# Side-chain replacements in a minibinder against a DUF5615 family PIN-like protein

The starting design was a 65-residue minibinder that lay with its fourth strand paired to a strand near the C-terminus of its target, a DUF5615 family PIN-like protein from an unclassified Telluribacter. All structures and binding outcomes described here were predicted by computer, not measured.

Target sequence: MLLKDYPFIADENIPPLVVSFLRSIGTDVFDIKEEGMASTSDASIIELAIDKARVILTQDSDFGTLFFKKNIRPIGIIYIRPGHVRSTDLIKLLTILLEKELDVKVPFIIVAELMPDKVKVRVREM

Starting design: MFELGQEYIFRLPGSDRAYRVKLVDHRRLPDGSEEFELEEVDYDKAINILFVVLRADIRELEPAQ

Co-folded model of the target and the binder:
Amino acid sequence: MLLKDYPFIADENIPPLVVSFLRSIGTDVFDIKEEGMASTSDASIIELAIDKARVILTQDSDFGTLFFKKNIRPIGIIYIRPGHVRSTDLIKLLTILLEKELDVKVPFIIVAELMPDKVKVRVREM
Amino acid sequence: MFELGQEYIFRLPGSDRAYRVKLVDHRRLPDGSEEFELEEVDYDKAINILFVVLRADIRELEPAQ
């Protein structure tokens, strides 16, 4: 299944403008901020993502660590580095990433970083 | 044998989607595994993907022509 066709769950650190952008291109996004859940722990977000069968979209490196430790895994995680990337740069990165017809084996971790002249993508499979 | 600067056809594990890539770097990690940097060659885009993959996870990396 192409990466762009998965439903997402957006961590609290994903700006509202980025969520709006993803929805504007047809991506199904569950935003934890809109549900009054902004203080939800990383472990609880993983459990919620599994329950809802959604790929986690985050800027927080701790999700990768929890993913490997728990042996109970969501479909996947898209982790964007470095943390606190500006909304416009996040949108640019996600546009590039989702337009590439990435068809990754589940469960997966994608680590993505916007560089001046490329998008650096690390894919890990489980 | 894979050579720096050469172009290959690369597929992610479990995917039929092929990318034309150039092997631009590789490195040995502290645990002894090897990591490849494969830069996408896409003449139609201003910004391409740099794939960073473990050599052990590469199932298909074929010379391009």

Backbone hydrogen bonds joined binder Asn48, Leu50 and Val52 to target Val119 and Val121. Around this pairing, binder Glu35, Glu39 and Glu40 formed salt bridges with the target's arginines and lysines. Each mutant was made from the best design so far and compared with it, and its replacements were carried forward only if it ranked better.

## L12V/F51L

Binder Leu12, in the first strand, rested against target Val123, and Phe51, in the fourth, against target Leu102. With both made smaller, the mutant ranked far worse. It could not be placed reliably on the target, perhaps because the shorter side chains left this hydrophobic patch poorly covered.

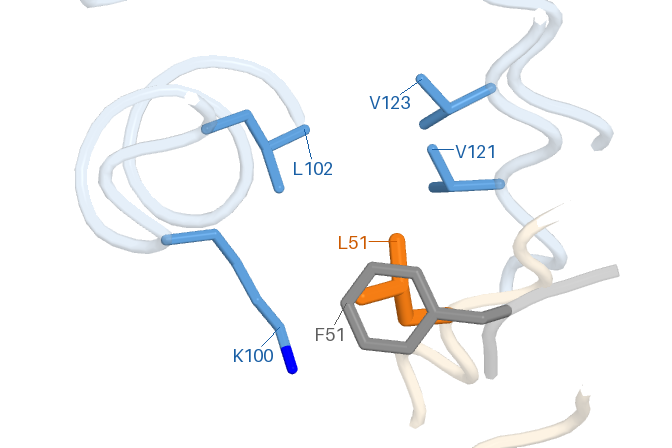
F51L, with the old side chain gray, the new one orange, and target Lys100, Leu102, Val121 and Val123 blue. In every panel, a dashed line is a polar contact in that particular model; a bond that most other predictions lack is treated as absent in the text.

## Y19L/L50E

Binder Tyr19, in the second strand, hydrogen-bonded to the backbone of target Glu101, while Leu50 lay against target Lys118 and Lys120. The mutant was a far poorer predicted binder, with no dependable placement. Glutamate might seem suited to two lysines, but their hydrocarbon stems may favor a nonpolar neighbor.

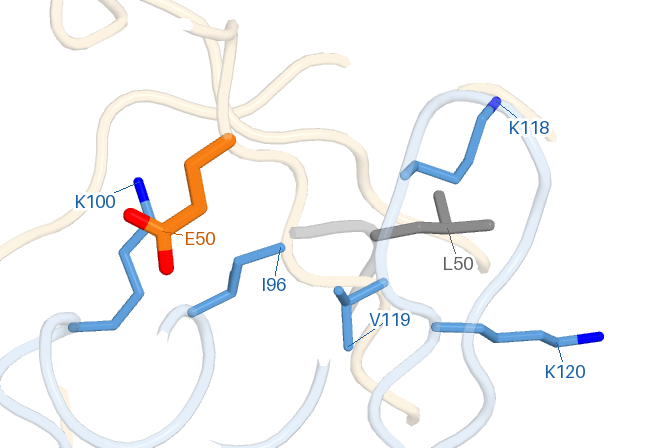
L50E, overlaid on the earlier pose, with target Lys118, Val119 and Lys120.

## R17E/E35D

Binder loop residue Arg17 formed a salt bridge with target Glu101, and third-strand Glu35 paired with target Arg122 and Arg124. Reversing one charge and shortening the other side chain proved far inferior by the score. The binding geometry became uncertain, plausibly because Glu17 would repel Glu101 and Asp35 would reach the arginines less easily.

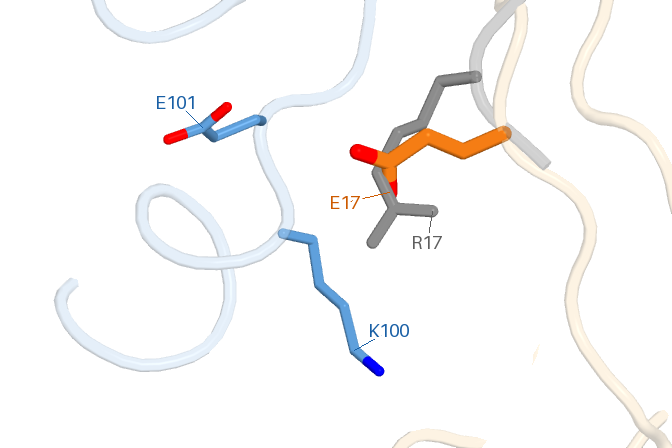
R17E beside target Lys100 and Glu101.

## S15L/E37Y

Binder Ser15, in a loop, hydrogen-bonded to the backbone of target Asp103, and third-strand Glu37 only grazed target Lys120. The mutant ranked about the same. Leu15 brushed target Asp103 and Val104, and Tyr37 found no lasting partner, suggesting that neither original side chain was essential.

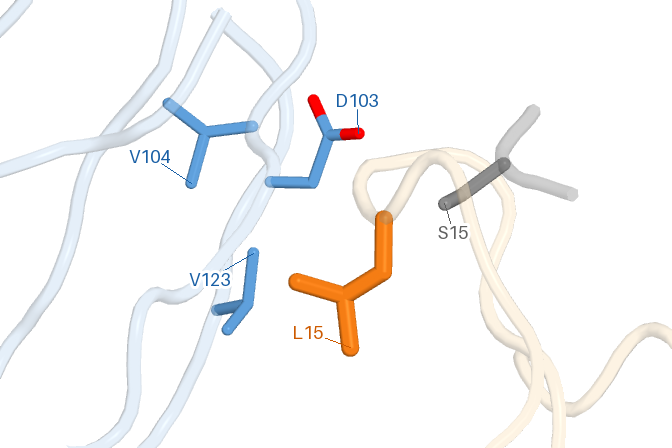
S15L near target Asp103 and Val104, with the old binder overlaid on the new pose.

## E37Q/I49V

Binder Glu37, at the fringe of target Lys120, lost its charge, and fourth-strand Ile49, against target Lys100 and Val121, lost a methyl group. The score was essentially unchanged. Gln37 made no persistent contact, while Val49 kept both partners, so a smaller branched side chain apparently sufficed.

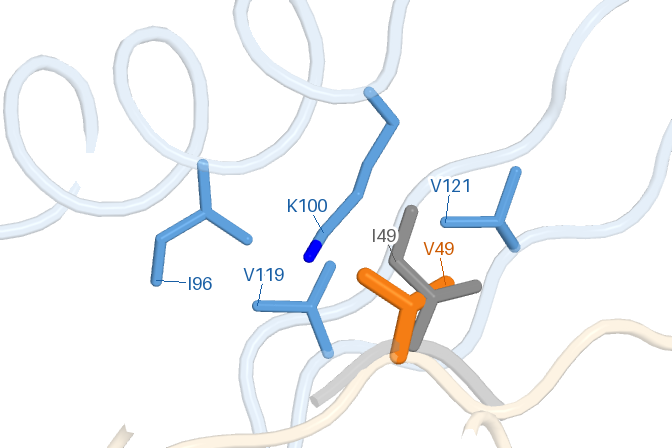
I49V with target Ile96, Lys100, Val119 and Val121.

## I47P/L50V

Binder Ile47, in the loop before the pairing strand, touched target Ile96, Asp117 and Lys118, and Leu50 touched target Lys118 and Lys120. This mutant ranked better and became the best design so far.

Pro47 retained Ile96 and Asp117, and Val50 preserved leucine's contacts. Binder Ile49 also reached target Ile96, and Ser15 gained a hydrogen bond to target Asp103. Proline restricts the backbone and may have steadied the entry into the strand, although it was not tested alone.

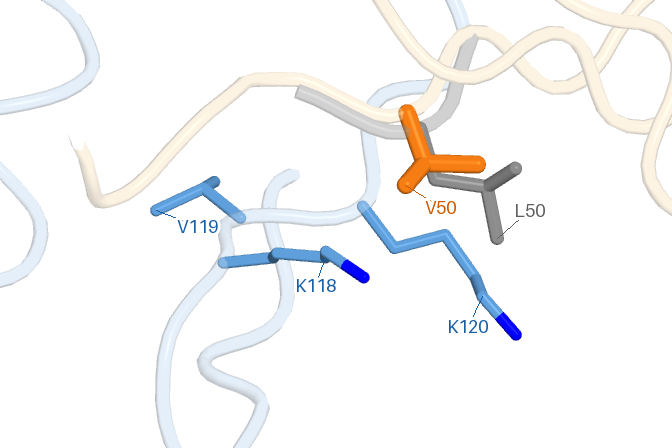
L50V alongside target Lys118, Val119 and Lys120.

## E37K/E39Q

In the updated design, the binder's third-strand Glu37 and Glu39 formed salt bridges with target Lys120 and Lys118, respectively. Replacing both gave a far poorer predicted binder. Neither new residue engaged the target, and removing two acids while adding a lysine probably made this face too positive for its partners.

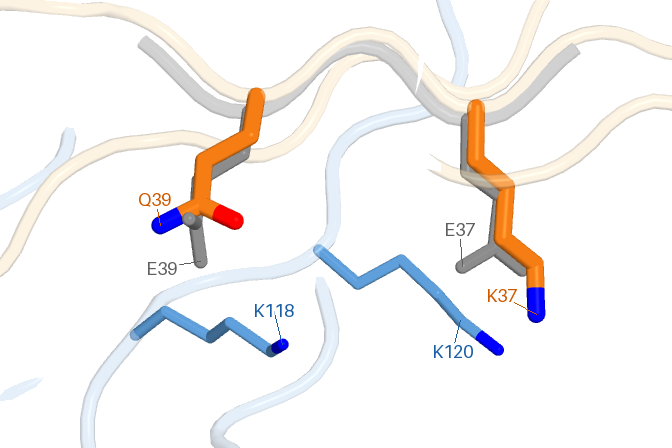
E37K/E39Q with target Lys118 and Lys120.

## L12K/V50A/V52M

Binder Leu12 covered target Val123, while Val50 and Val52 lined the target strand from Lys118 to Arg122. The mutant ranked far worse. Lys12 found a salt bridge with target Glu125 and Met52 met target Leu102 and Val121, but Ala50 made only glancing contacts. Positions 50 and 52 both lost their backbone hydrogen bonds, and the disrupted pairing likely outweighed the gains.

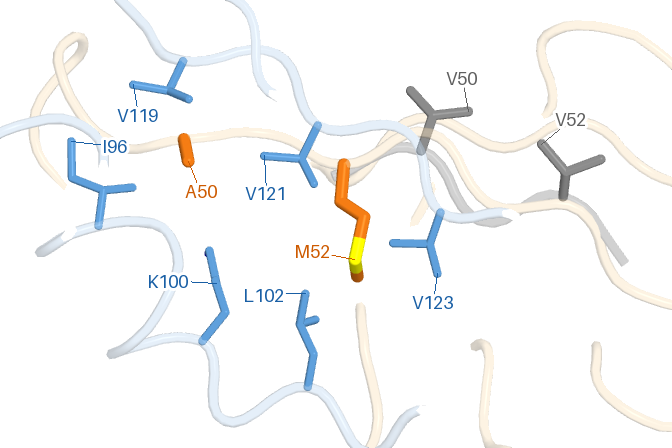
V50A/V52M near target Leu102, Val119 and Val121, with the old binder overlaid on the new pose.

## P13R/A46L

Of these two binder loop residues, Pro13 skimmed target Glu125 and Ala46 had no regular partner. The mutant was superior by the score, and both replacements were kept.

Arg13 and neighboring Gly14 formed hydrogen bonds with target Glu125, and binder Val52 added a backbone bond to target Val123. Leu46 remained unengaged. The gain therefore probably came from the loop around position 13, even though the arginine approached the like charge of target Lys105.

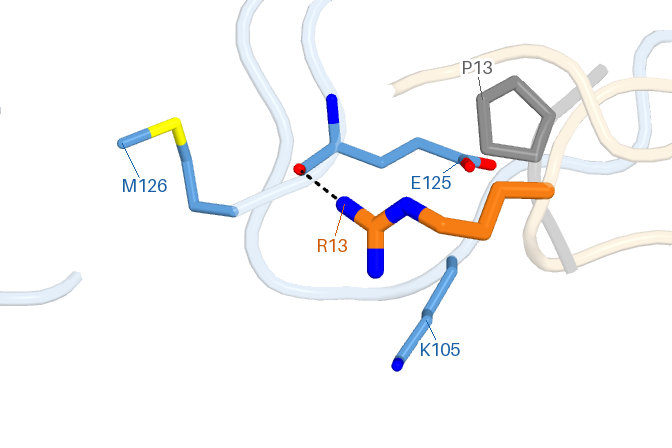
P13R with target Lys105, Glu125 and Met126.

## R13K/D57R

Binder Arg13 hydrogen-bonded to target Glu125, while loop residue Asp57 bonded to that residue's backbone and formed a salt bridge with target Arg124. The mutant ranked worse. Arg57 paired with Glu125, but binder Lys13 and Gly14 let go of it, and binder Leu54 left Arg124. One new salt bridge apparently could not repay these losses.

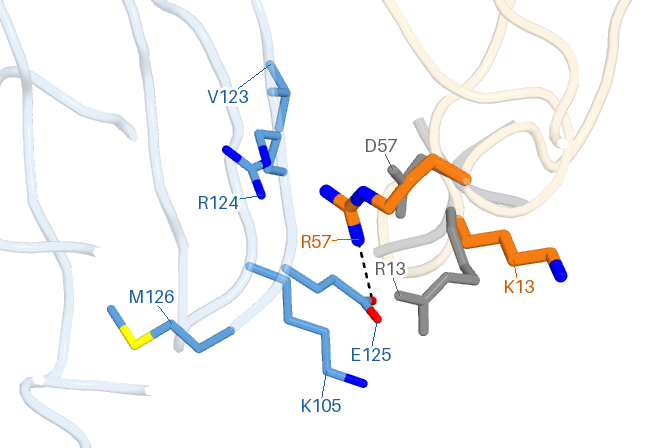
R13K/D57R with target Lys105, Arg124 and Glu125.

## L12Y/G14R

Binder Leu12 sat on target Val123, and the Gly14 backbone bonded to target Glu125. Enlarging both produced a poorer predicted binder. Tyr12 kept Val123, and Arg14 added hydrogen bonds to the backbone of target Lys105 and Val106. However, binder Arg13 and Val52 each lost a backbone bond, suggesting that the extra bulk disturbed the fit.

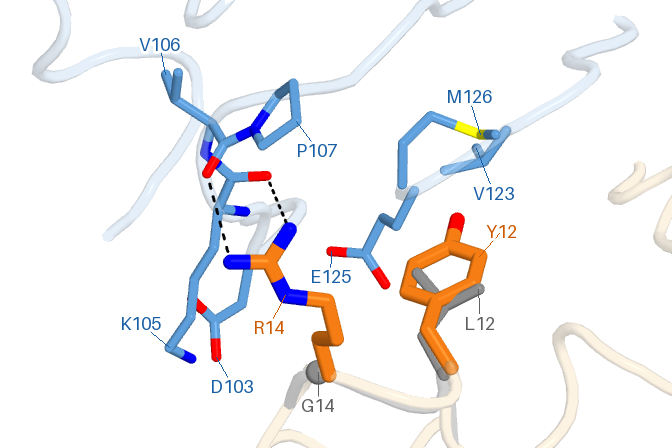
L12Y/G14R with target Lys105, Val106, Val123 and Glu125.

## L12G/E40R

These replacements removed the binder's Leu12 side chain from target Val123 and reversed the charge of third-strand Glu40, a partner of target Lys100. The result was far inferior by the score. Gly12 lost touch with the target, and Arg40 bonded only to the Lys100 backbone. Lost packing and the lost salt bridge may both have contributed.

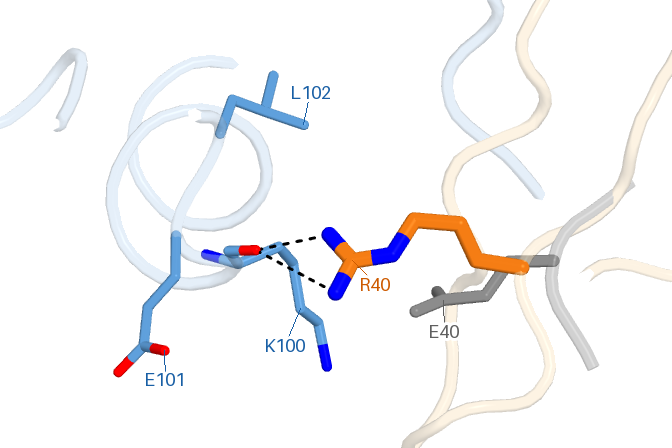
E40R beside target Lys100, Glu101 and Leu102.

## Y19L/E40Q/V52L

Binder Tyr19 now lay against target Lys100 and Leu102, Glu40 paired with Lys100, and Val52 touched target Lys120 and Arg122. The mutant ranked about level with the best design so far.

Leu19 disengaged, Gln40 only brushed Lys100, and Leu52 kept Arg122 and its backbone bond to target Val121. The contacts do not explain why the losses cost so little. Still, tolerance of Y19L here points to L50E as the likelier cause of the earlier Y19L/L50E decline.

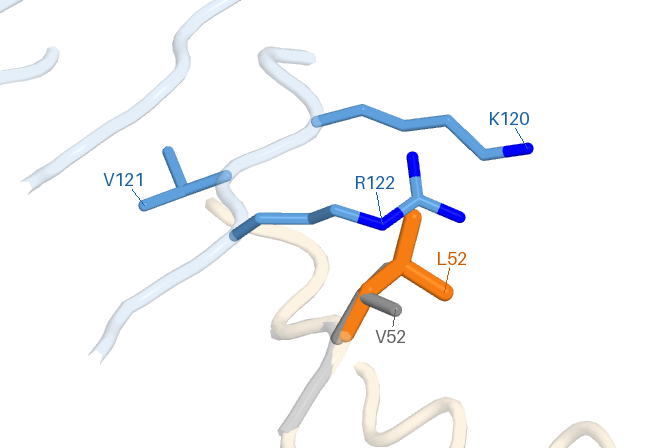
V52L with target Lys120, Val121 and Arg122.

## S15H/V52R

Binder Ser15 hydrogen-bonded to target Asp103, and Val52 sat against target Lys120 and Arg122. The mutant ranked far worse, and no trustworthy complex emerged. Since position 15 had accepted leucine, the likelier cause was placing arginine beside two positive side chains.

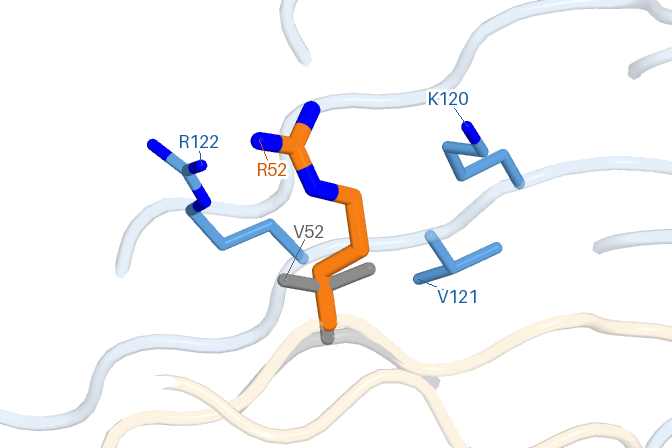
V52R alongside target Lys120, Val121 and Arg122.

## N48R/I49D

Binder Asn48 touched target Ile96 and paired with the backbone of target Val119, while Ile49 nestled among target Ile96, Lys100 and Val121. The mutant was a far poorer predicted binder whose position was unresolved. Burying aspartate in largely nonpolar surroundings was probably costly, though Arg48 may have contributed.

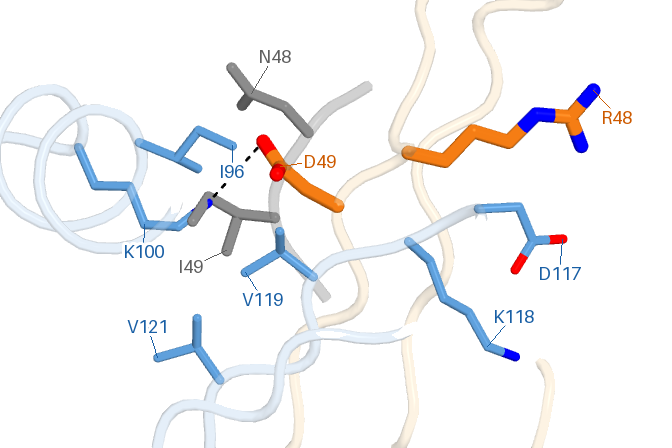
N48R/I49D with target Ile96, Lys100, Val119 and Val121.

## S15G/E37V

Binder Ser15 bonded to target Asp103, and Glu37 formed a salt bridge with target Lys120. The mutant was comparable by the score. Gly15 made only faint contacts and Val37 none that lasted. New backbone bonds, from binder Asp16 to target Asp103 and binder Pro47 to target Lys100, may have compensated.

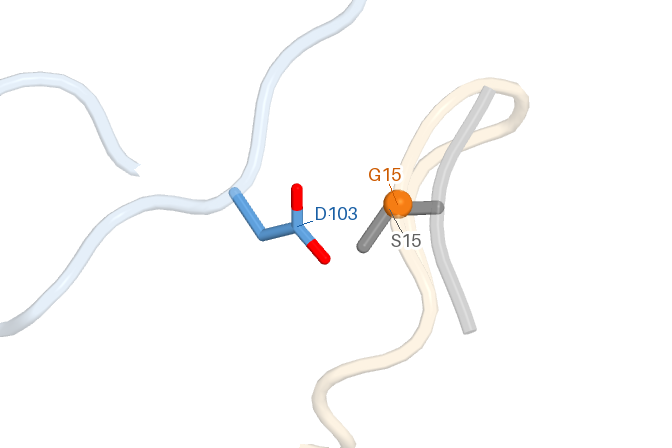
S15G next to target Asp103.

## V50L/V53I

In the binder's pairing strand, Val50 touched target Lys118, and Val53 scarcely reached target Val123. Lengthening both gave a better predicted binder, which was carried forward.

The restored Leu50 spanned target Lys118 and Lys120, Ile53 settled onto Val123, and binder Leu46 and Pro47 engaged target Lys100. Fuller packing seemingly outweighed several lost contacts, including binder Glu37's salt bridge. The return to leucine also hints that proline drove the earlier I47P/L50V gain.

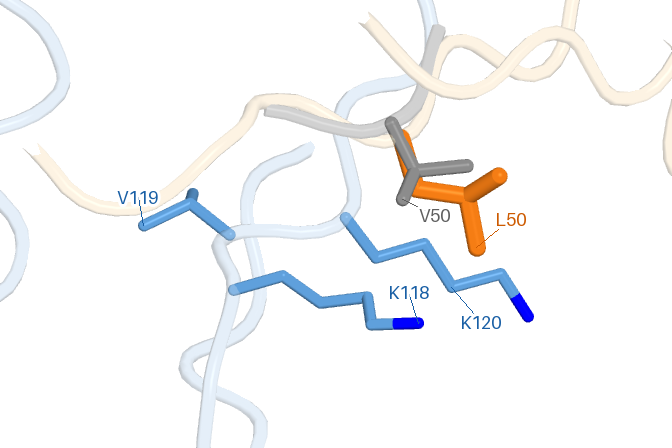
V50L with target Lys118, Val119 and Lys120.

## D42S/V52I/A56E

Binder loop residues Asp42 and Ala56 had no stable partners at this stage, while Val52 rested on target Lys120 and Arg122. The mutant ranked better, and all three replacements were retained. Ile52 preserved valine's contacts, Ser42 grazed target Lys100, and Glu56 formed a salt bridge with target Arg124. That charge pair is the most evident explanation, though its effect was not isolated.

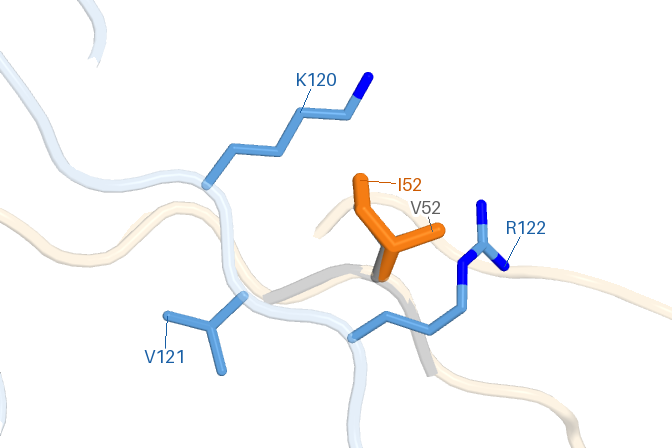
V52I beside target Lys120, Val121 and Arg122.

## R13Y/L46F

Binder Arg13 made two hydrogen bonds with target Glu125, and Leu46 leaned on target Glu99 and Lys100. The doubly aromatic mutant was inferior by the score. Tyr13 kept only the bond from its own backbone, Phe46 touched only Glu99, and binder Leu12 slipped off target Val123. The rigid rings may have fitted these loops less well.

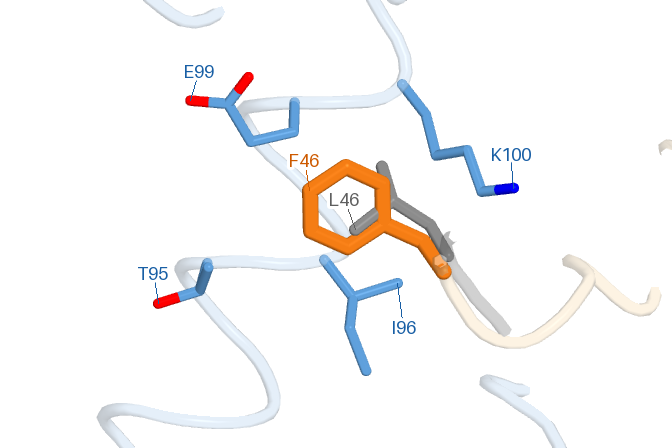
L46F with target Thr95, Ile96, Glu99 and Lys100.

## The resulting design and what the target favors

The best design overall carried P13R/D42S/A46L/I47P/V52I/V53I/A56E. It ranked far better than the starting design, and its interface was predicted with confidence.

Final sequence: MFELGQEYIFRLRGSDRAYRVKLVDHRRLPDGSEEFELEEVSYDKLPNILFIILREDIRELEPAQ

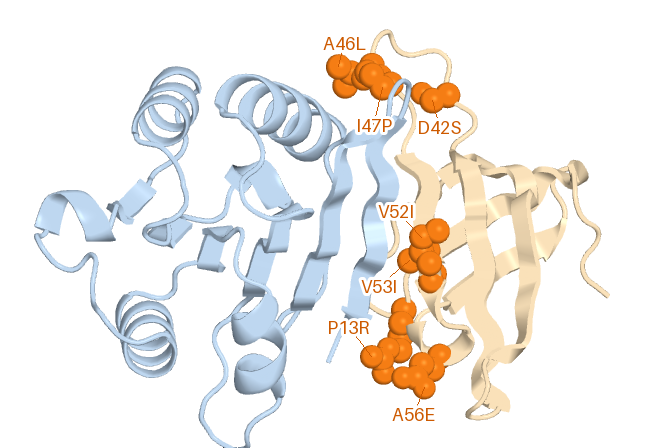
The final complex, with the target pale blue, the binder pale orange and side chains that differ from the start as orange spheres.

The predictions favored an intact backbone pairing of binder positions 48, 50 and 52 with target Val119 and Val121, surrounded by nonpolar side chains. Binder Leu12, Ile49, Phe51 and Ile53 covered the patch formed by target Leu102, Val121 and Val123. Binder Leu50 and Ile52 lay against target Lys118, Lys120 and Arg122, where aliphatic side chains were favored despite the nearby charges.

Around this core, the predictions favored complementary charge: acids at binder positions 35, 39, 40, 56 and 57 facing the target's lysines and arginines, and Arg17 facing target Glu101. In the binder's loops, they favored Arg13 and Gly14 beside target Glu125, and Leu46 and Pro47 against the target helix. Binder positions 15 and 37 tolerated several uncharged side chains.

Mutants ranked worse when they shrank the hydrophobic core substantially, put charges at binder positions 49, 50 or 52, reversed complementary charges, or added aromatic rings at 12, 13 or 46. Because replacements were always tested in groups, these predicted preferences are firmer as a pattern than for any single residue.